# Designing a Nanobody Against a Bacterial Cupin, One Mutation at a Time

The target is a cupin from Alphaproteobacteria, and the sequence shown may be one domain of a longer protein. Cupins are a large family built around a small β-barrel fold.

Target sequence: MAEQQYAKSGKPLGPIGTTILFENEHIRVWDISLPPKGHQPLHEHHHPYLIVPVSEGTSVMRWEDGHERQLVDVPGEVKYREASGGPHELFNLEDTEFKSILVEIKSAGSPK

The binder is a nanobody, a single antibody domain with three variable loops (CDR1, CDR2 and CDR3) on a conserved framework.

Starting binder sequence: EVQLVESGGGLVQAGGSLRLSCVASGIGNRLEEMAWYRQPPGNERDWVATIENGNTTYADSVKGRFTVSRDNAKNTLYLQMNSLEPEDTATYYCWDESLDIWGQGTLVTVSS

Folding the sequences together gives this model.
């Protein structure tokens, strides 16, 4: 387990989230919290995951190839994503705190 | 099984317009996290546009000229391309980012 992980581009990767809330052999649950106008540095998912906004507002995901996705966060919505888009970062566009719950699916019984 | 099929490509003169379609099969209403990419001859795929919950984001090179829309009843994502330039020549792909599924592409050639 390396101390520092790197993208294929050579750029350093930060953690998937802020705090691990729960973990077993099947899943890992993260809290993702950002201050007003905050930024989550470049990170990369290696497992399929669910993401559930807790705060409402707007945020932007940005990938290394330059594509962006503006998100409108609706508390309680659940979205499933494959771990395939490569490294990205996240920007909180609001003057209030950003908070989401992310559930990684890691076990042998999880998706591919 | 989920499939994406692009169509509508062809040869057009500079200044012209084309509308591309991406028809999804095996996906109910899964056109919520979609993107258009293009691959110019001999180059890497470049991001064109993203749609997420009706929110659209565009690469700077196409802003004001391209518009993404969707028809959920037909399970179809559209890319309206106006004021086409020779630099827009590429194979255009739609991508379901949440499921990591790509179409086979449709070729657009813009003659000078």
């Amino acid at each position: 387990m390396a101390e520092q992980q790197y993208a294929k581009s050579g750029k350093p990767l930060g953690p998937i989230g802020t705090t691990i809330l729960f973990e077993n052999e099947h899943i890992r649950v993260w809290d993702i919290s950002l201050p007003p106008k905050g930024h989550q540095p470049l990170h990369e998912h290696h497992h399929p995951y669910l993401i559930v906004p807790v705060s409402e507002g707007t945020s932007v995901m940005r990938w290394e190839d330059g594509h962006e996705r503006q998100l409108v966060d609706v508390p309680g919505e659940v979205k499933y994503r494959e771990a395939s888009g490569g490294p990205h970062e996240l920007f909180n566009l609001e003057d209030t705190e950003f908070k989401s719950i992310l559930v990684e699916i890691k076990s042998a019984g999880s998706p591919k | 099984e989920v499939q994406l099929v692009e169509s509508g490509g062809g040869l057009v003169q500079a200044g012209g317009s084309l509308r591309l379609s991406c028809v999804a099969s095996g996906i109910g209403n899964r056109l919520e996290e979609m993107a258009w990419y293009r691959q110019p001859p001999g180059n890497e795929r470049d991001w064109v546009a993203t749609i997420e919950n009706g929110n659209t984001t565009y690469a700077d090179s196409v802003k004001g000229r391209f518009t993404v829309s969707r028809d959920n009843a037909k399970n179809t994502l559209y890319l309206q391309m106006n004021s086409l330039e020779p630099e827009d020549t590429a194979t255009y792909y739609c991508w379901d980012e949440s499921l990591d599924i790509w179409g086979q592409g449709t070729l657009v050639t813009v003659s000078s």

Both chains are numbered straight through from their first residue, not by an antibody scheme. Every structure and every outcome below is computed; nothing has been measured.

The site lies mostly on target strands, with loops along its edge. Its middle is basic: Arg69, Lys79 and Arg81 sit close together. Around them are the aromatic residues Trp63 and Tyr80, the nonpolar Val72 and Val74, and the acidic Glu68, Glu77 and Glu82.

The starting binder meets the basic patch with three acids: Glu33 in CDR1, Glu52 in CDR2 and Glu97 in CDR3. Asn55 in CDR2 touches Val72. In CDR3, Ser98 and Asp100 reach toward Glu82 and Ser84, while Leu99 rests against Tyr80. The framework residues Tyr37 and Trp47 contact His67. This design is the first reference, and each candidate is compared with the best one so far.

## 1. Asn55Arg + Leu99Lys

This candidate changes one residue in CDR2 and one in CDR3. It is predicted to bind more tightly than the starting design and becomes the reference. Asn55 only touches Val72, whereas Arg55 forms a salt bridge with the target's Glu77. Leu99 gives up Tyr80, and Lys99 sits loosely near Glu82 and Ser84. The whole pose shifts, and the binder's Trp95 now contacts Trp63. The new charge pairing at position 55 probably helps, but the two mutations are not separated here.

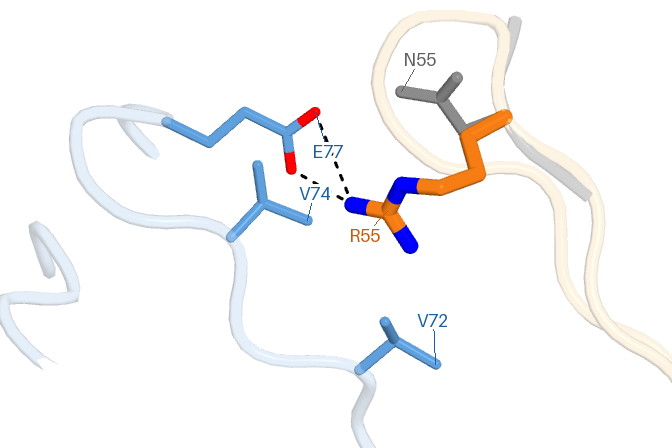
Asn55Arg with target residues Val72, Val74 and Glu77, the old binder laid onto the new pose; the old side chain is gray, the new one orange and the target blue. These views use one predicted model apiece and draw its polar contacts as dashes; some don't hold up in repeat predictions, and the text doesn't count them.

## 2. Arg55Leu + Glu97Arg

One mutation removes a positive charge from CDR2, and the other reverses a charge in CDR3. The candidate is far inferior by the score, so the reference stays. In the reference, Arg55 pairs with Glu77, and Glu97 pairs with Arg69 and Arg81. The model gives no reliable placement for the variant, so its new contacts can't be read. A likely reason is charge: Leu55 cannot pair with Glu77, and Arg97 would face two target arginines.

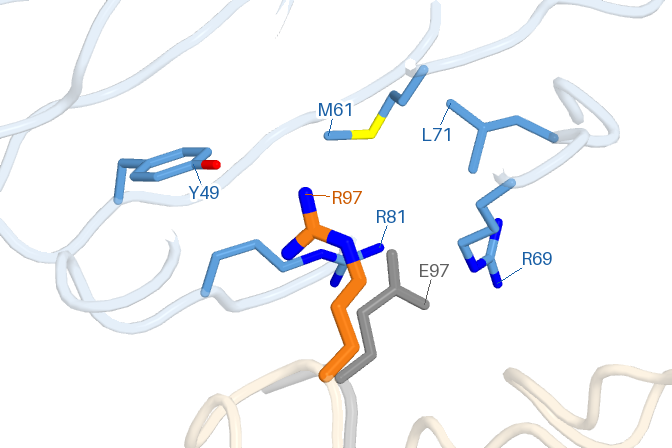
Glu97Arg near target residues Arg69, Arg81 and Met61, the variant laid onto the earlier design's pose.

## 3. Gly28Thr + Arg55Lys

Here a CDR1 glycine gains a side chain, and Arg55 is exchanged for another positively charged residue. The candidate is expected to be a much weaker binder, and the reference is unchanged. Gly28 makes no lasting contact with the target, while Arg55 holds the salt bridge to Glu77. Lysine could in principle keep that pairing, so loss of charge does not account for the result. With no trustworthy pose and two mutations at once, the cause stays open.

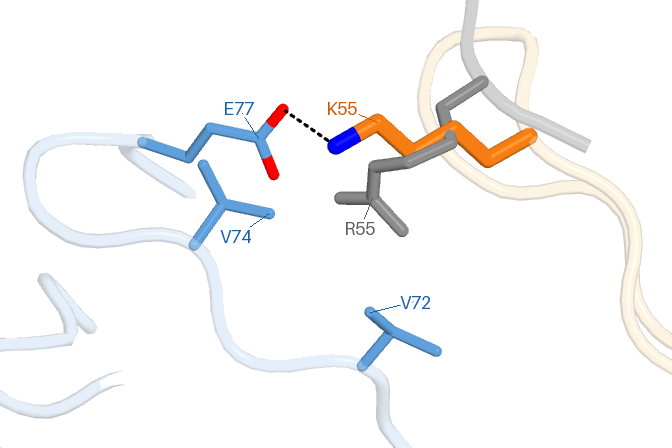
Arg55Lys with target residues Val72, Val74 and Glu77.

## 4. Thr50Tyr

This single mutation puts a large aromatic side chain in CDR2, facing the basic patch. The score hardly separates it from the reference, which is kept. Thr50 only grazes the target's Arg69; Tyr50 rests against it more fully, and the binder's Tyr37 gains a hydrogen bond to His67. The extra contact is real in the model but brings no predicted advantage, a reminder that more contact need not mean a better design.

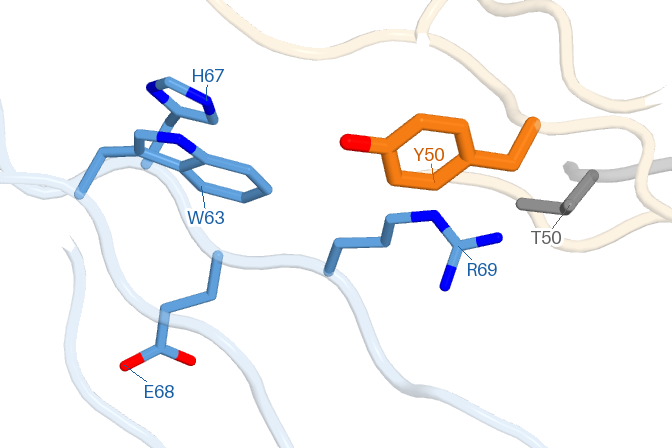
Thr50Tyr with target residues Trp63, His67, Glu68 and Arg69.

## 5. Thr57Val

Another single CDR2 mutation swaps a polar side chain for a nonpolar one of similar size. It is superior by the score and becomes the new reference. Thr57 makes only slight contact with the target's Val72, while Val57 settles against it. Elsewhere, Tyr37 and Thr50 gain hydrogen bonds to His67 and Arg69, and Ser98 loses one to the backbone of Tyr80. Matching a nonpolar side chain to a nonpolar neighbor is the likely benefit.

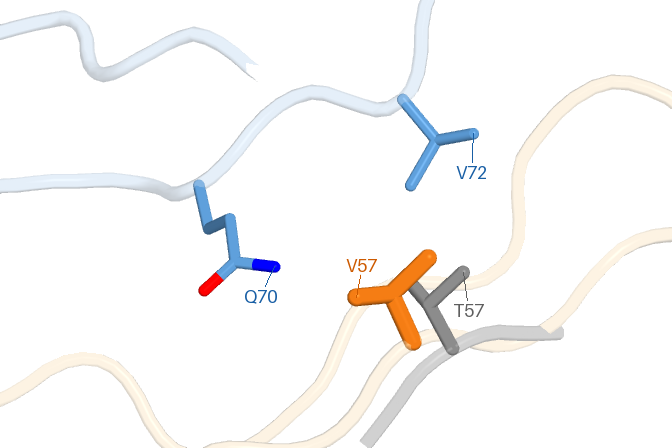
Thr57Val with target residues Gln70 and Val72.

## 6. Glu52Asp + Trp95Phe

Both mutations keep the character of the original residue but make it smaller. The candidate is predicted to bind more weakly, so the reference holds. Glu52 has salt bridges with Arg69, Lys79 and Arg81; Asp52 keeps only the one with Lys79 and lies near the like-charged Glu77. Trp95 contacts Trp63, and Phe95 has no lasting contact. Glu33 picks up salt bridges to Arg69 and Lys79, evidently without making up the difference. Reduced reach at both positions is a plausible cause, though their shares are unknown.

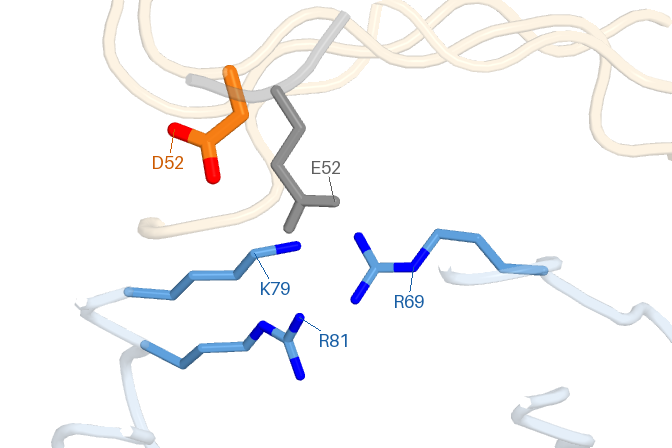
Glu52Asp with target residues Arg69, Lys79 and Arg81.

## 7. Trp95Leu + Ser98Lys

Two neighboring parts of CDR3 change: an aromatic residue becomes aliphatic, and a small polar one becomes positively charged. This pair is inferior by the score, and the reference remains. Trp95 sits against the target's Trp63, while Leu95 moves to Arg69. Position 98 keeps its contact with Tyr80 and its backbone-to-backbone hydrogen bond with Glu82. Since those survive, the lost aromatic contact at 95 is the clearer suspect, but the pair does not prove it.

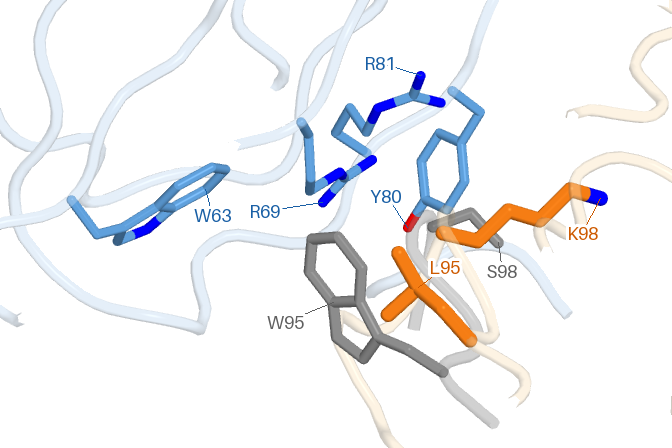
Trp95Leu and Ser98Lys with target residues Trp63, Arg69, Tyr80 and Arg81.

## 8. Glu33Arg + Trp95Phe

The CDR1 acid becomes a base, and Trp95 is again replaced by phenylalanine. The candidate is expected to be a far weaker binder; the reference stands. Glu33 touches Lys79, hydrogen-bonds to the backbone of Tyr80 and forms a salt bridge with Arg81. Trp95 contacts Trp63. The variant's pose is too uncertain to show what replaces these. Placing Arg33 beside a basic patch invites repulsion, which may explain much of the drop, with Trp95Phe a possible contributor.

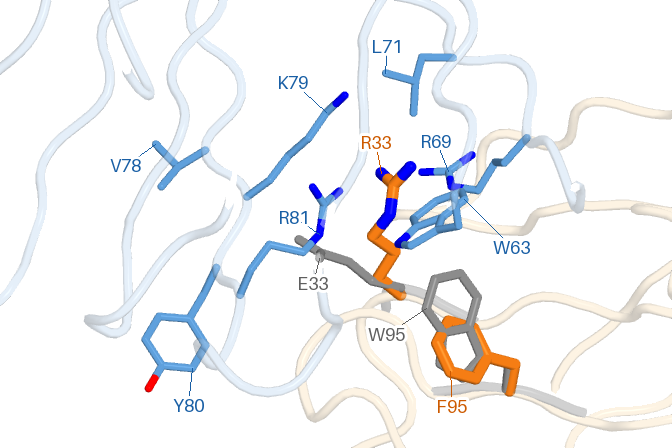
Glu33Arg and Trp95Phe near target residues Trp63, Arg69, Lys79 and Arg81, the variant laid onto the earlier design's pose.

## 9. Arg55His + Val57Glu

Two CDR2 positions change together, one basic and one nonpolar. By the score the result is far inferior, and the reference is not replaced. Arg55 contacts Val74 and pairs with Glu77, and Val57 lies against Val72. No dependable pose emerges for the variant. Glu57 would set a charge against a nonpolar valine, a probable penalty, while the effect of His55 cannot be told apart from it.

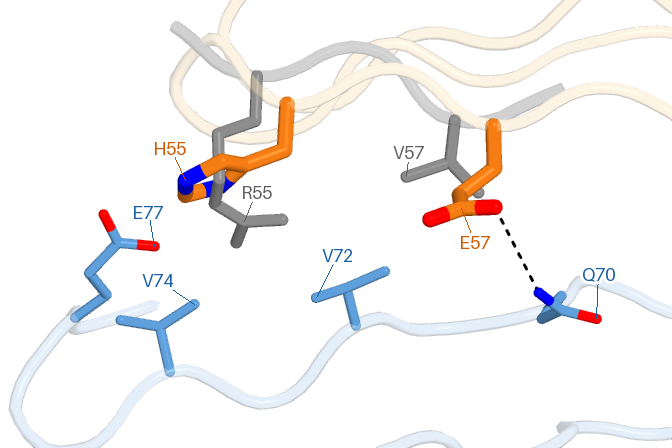
Arg55His and Val57Glu with target residues Gln70, Val72, Val74 and Glu77.

## 10. Glu52His + Ser98Leu

This candidate removes an acid from CDR2 and makes CDR3 more nonpolar. It is predicted to bind much more weakly, so nothing is carried forward. Glu52 has salt bridges to Arg69, Lys79 and Arg81. Ser98 touches Tyr80 and shares a backbone-to-backbone hydrogen bond with Glu82. The model cannot place the variant with confidence. Losing the negative charge opposite three basic residues is a reasonable explanation, but Ser98Leu may also matter.

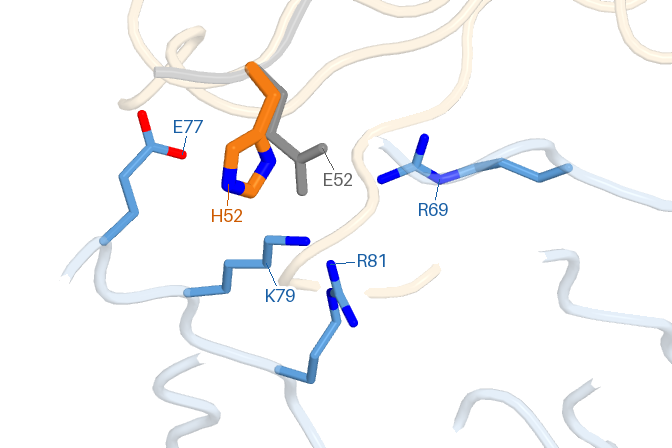
Glu52His near target residues Arg69, Glu77, Lys79 and Arg81, the variant laid onto the earlier design's pose.

## 11. Glu52Gly + Arg55Tyr

Both charged CDR2 residues are replaced, one by glycine and one by tyrosine. The candidate is far inferior by the score, leaving the reference in place. Glu52 serves the basic patch, and Arg55 serves Glu77 while touching Val74. The variant's contacts are unresolved. Neither new residue carries a charge to restore those salt bridges, which probably accounts for at least part of the loss.

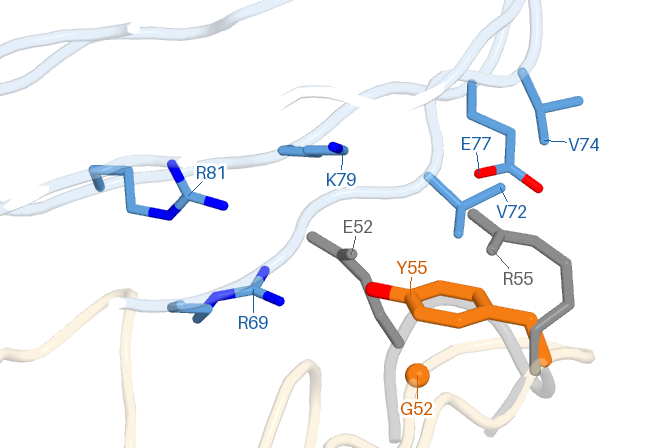
Glu52Gly and Arg55Tyr near target residues Arg69, Val72, Glu77 and Arg81, the variant laid onto the earlier design's pose.

## 12. Glu32Asn

A CDR1 acid becomes a neutral polar residue. The predicted binding is essentially level with the reference, which stays as it is. Neither Glu32 nor Asn32 makes a lasting contact with the target, so a small effect is unsurprising. The one noted difference is elsewhere: Ser98 gains a hydrogen bond to the backbone of Tyr80.

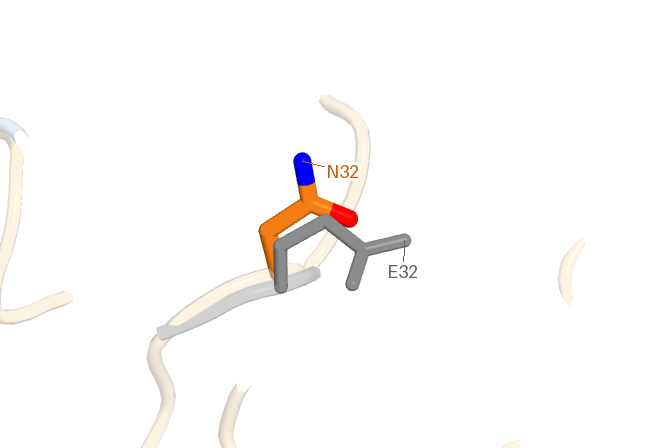
Glu32Asn, with no target residue close enough to be drawn.

## 13. Ser98Asp + Asp100Tyr

Two CDR3 residues change: one gains a negative charge, and the other trades its charge for a large aromatic ring. The candidate is expected to be a far weaker binder, and the reference is retained. Ser98 contacts Tyr80 and Glu82. Asp100 hydrogen-bonds to Ser84 and to the backbone of Gly85. The new arrangement cannot be modelled reliably. Tyr100 may be too bulky for Asp100's place, but the pair alone cannot show which mutation does the harm.

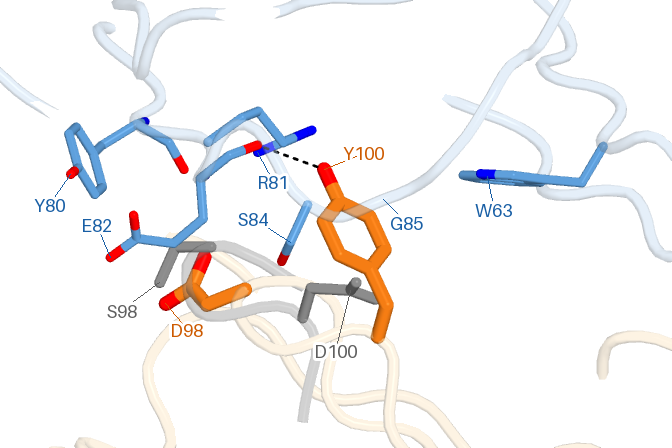
Ser98Asp and Asp100Tyr with target residues Tyr80, Glu82, Ser84 and Gly85.

## 14. Arg55Met

Position 55 is now tested alone, with a long nonpolar side chain. The prediction is much weaker binding, and the reference keeps its place. Arg55 touches Val74 and forms a salt bridge with Glu77; the variant has no pose firm enough to compare. Methionine has no charge to offer Glu77, the likeliest reason for so large a loss from one mutation.

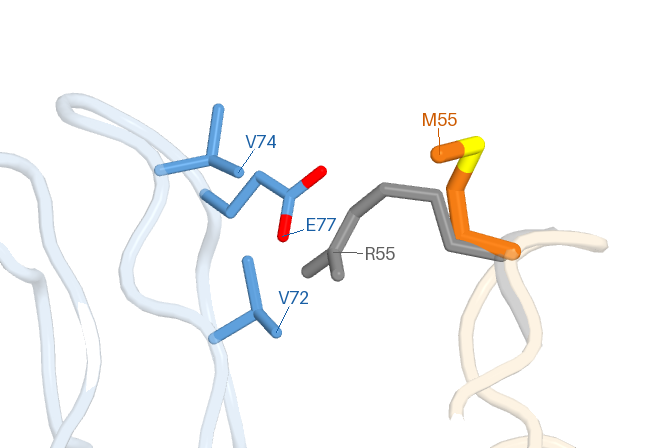
Arg55Met near target residues Val72, Val74 and Glu77, the variant laid onto the earlier design's pose.

## 15. Glu32Asn + Ser98Asp

The CDR1 mutation from candidate 12 is combined with the CDR3 acid from candidate 13. This pair is superior by the score and becomes the reference. Position 32 still has no lasting contact. Ser98 touches Tyr80 and shares a backbone hydrogen bond with Glu82; Asp98 rests against Glu82, and its backbone bonds to Ser84. Asn53 gains a hydrogen bond to the backbone of Val78, and Glu97 now touches Trp63. Because Glu32Asn alone changes little, Ser98Asp appears to matter most, perhaps only in combination. The contacts do not clearly say why an acid helps beside Glu82.

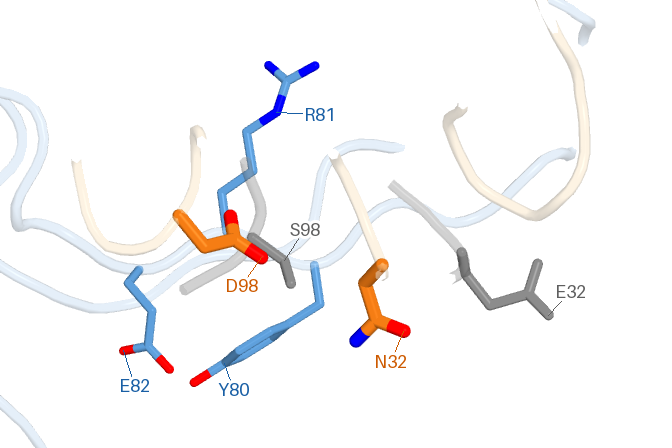
Ser98Asp and Glu32Asn with target residues Tyr80, Arg81 and Glu82.

## 16. Trp95Tyr

One aromatic residue replaces another in CDR3, with nothing else altered. The candidate is far inferior by the score, so Trp95 stays in the reference. Trp95 contacts the target's Trp63 and His67, and the model offers no trustworthy position for Tyr95. Tyrosine is aromatic too, so aromaticity alone seems insufficient; tryptophan's larger surface is the probable difference.

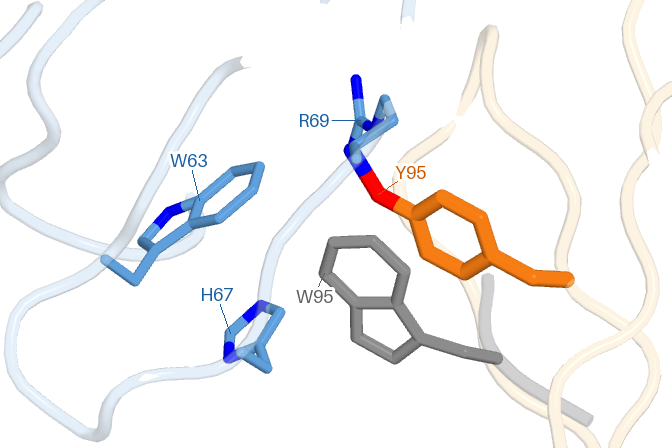
Trp95Tyr with target residues Trp63, His67 and Arg69.

## 17. Asn53Ile + Arg55Tyr

Two CDR2 residues lose their polar or charged character. The candidate is predicted to bind far more weakly, and the reference goes on unchanged. Asn53 hydrogen-bonds to the backbone of Val78, and Arg55 pairs with Glu77 while touching Val74. The variant's pose is unreliable. Isoleucine's side chain cannot hydrogen-bond, and tyrosine cannot supply the positive charge, so either loss could contribute.

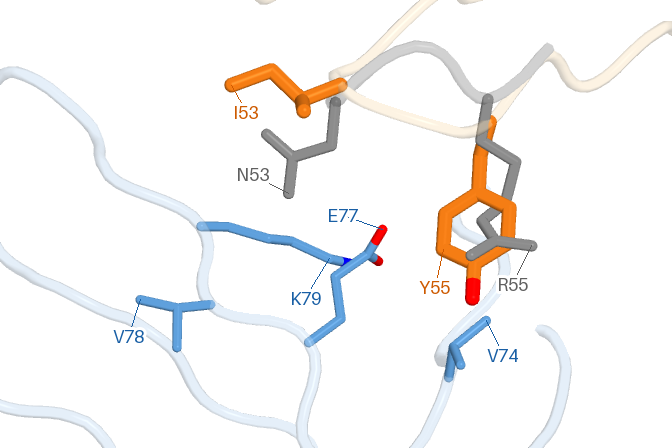
Asn53Ile and Arg55Tyr near target residues Val74, Glu77, Val78 and Lys79, the variant laid onto the earlier design's pose.

## 18. Glu33Leu

A single CDR1 mutation replaces an acid with a nonpolar residue beside the basic patch. It is expected to be a much stronger binder and becomes the reference. Glu33 has a salt bridge with Arg81; Leu33 keeps contact with that arginine without the charge pairing. Glu52 also loses its salt bridges to Arg69 and Lys79, and Glu97 loses a contact with Arg69. The listed contacts mostly shrink, so they do not explain this large gain.

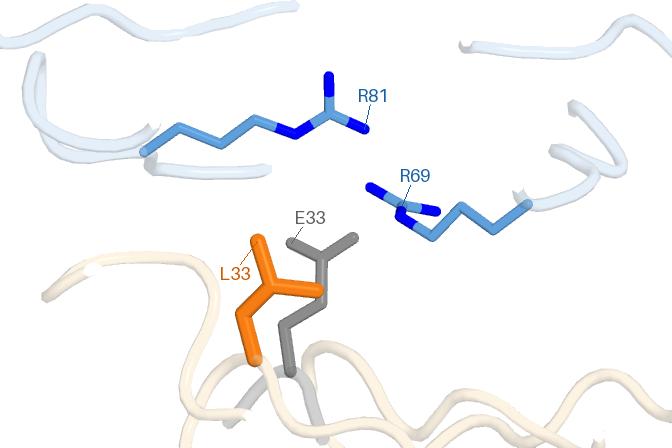
Glu33Leu with target residues Arg69 and Arg81.

## The final design

The best design overall is this last candidate, which carries Glu32Asn, Glu33Leu, Asn55Arg, Thr57Val, Ser98Asp and Leu99Lys. It is predicted to bind far more tightly than the starting design, and its modelled interface is confident.

Final binder sequence: EVQLVESGGGLVQAGGSLRLSCVASGIGNRLNLMAWYRQPPGNERDWVATIENGRTVYADSVKGRFTVSRDNAKNTLYLQMNSLEPEDTATYYCWDEDKDIWGQGTLVTVSS

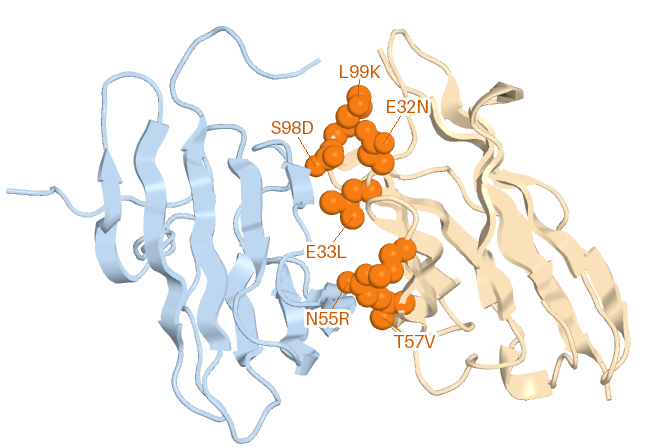
The whole final complex, target pale blue and binder pale orange, with the side chains that differ from the start as orange spheres.

## What this target wants from a binder

The predictions favor a binder that answers each part of the site in kind. Position 55 wants arginine, paired with Glu77. Methionine alone brings a large predicted loss, and leucine, lysine, histidine and tyrosine all fail in company with other mutations. Next to it, position 57 favors a small nonpolar residue against Val72; glutamate there is a poor bet, though it was tried only alongside Arg55His.

Position 95 wants tryptophan, set against Trp63 and His67. Tyrosine fails alone, and phenylalanine and leucine appear only in losing pairs.

The basic patch still calls for acids at positions 52 and 97. In the final model, Glu52 pairs with Arg81 and Glu97 with Arg69. Replacements at both were tested only in pairs, so the case is suggestive. Position 33 is the exception: leucine is strongly favored over glutamate, which shows that not every residue near a basic patch must be acidic. Arginine there looks unwise, although it was tried only with Trp95Phe.

At position 98, aspartate is favored alongside Asn32, while lysine and leucine occur only in weaker pairs. Keeping Asp100 near Gly85 and Asn53 near Val78 also seems prudent, though neither was tested alone. Positions 32 and 50 look tolerant of the single changes tried. Above all, the predictions warn against removing the charge that meets Glu77 or trimming the tryptophan that meets Trp63.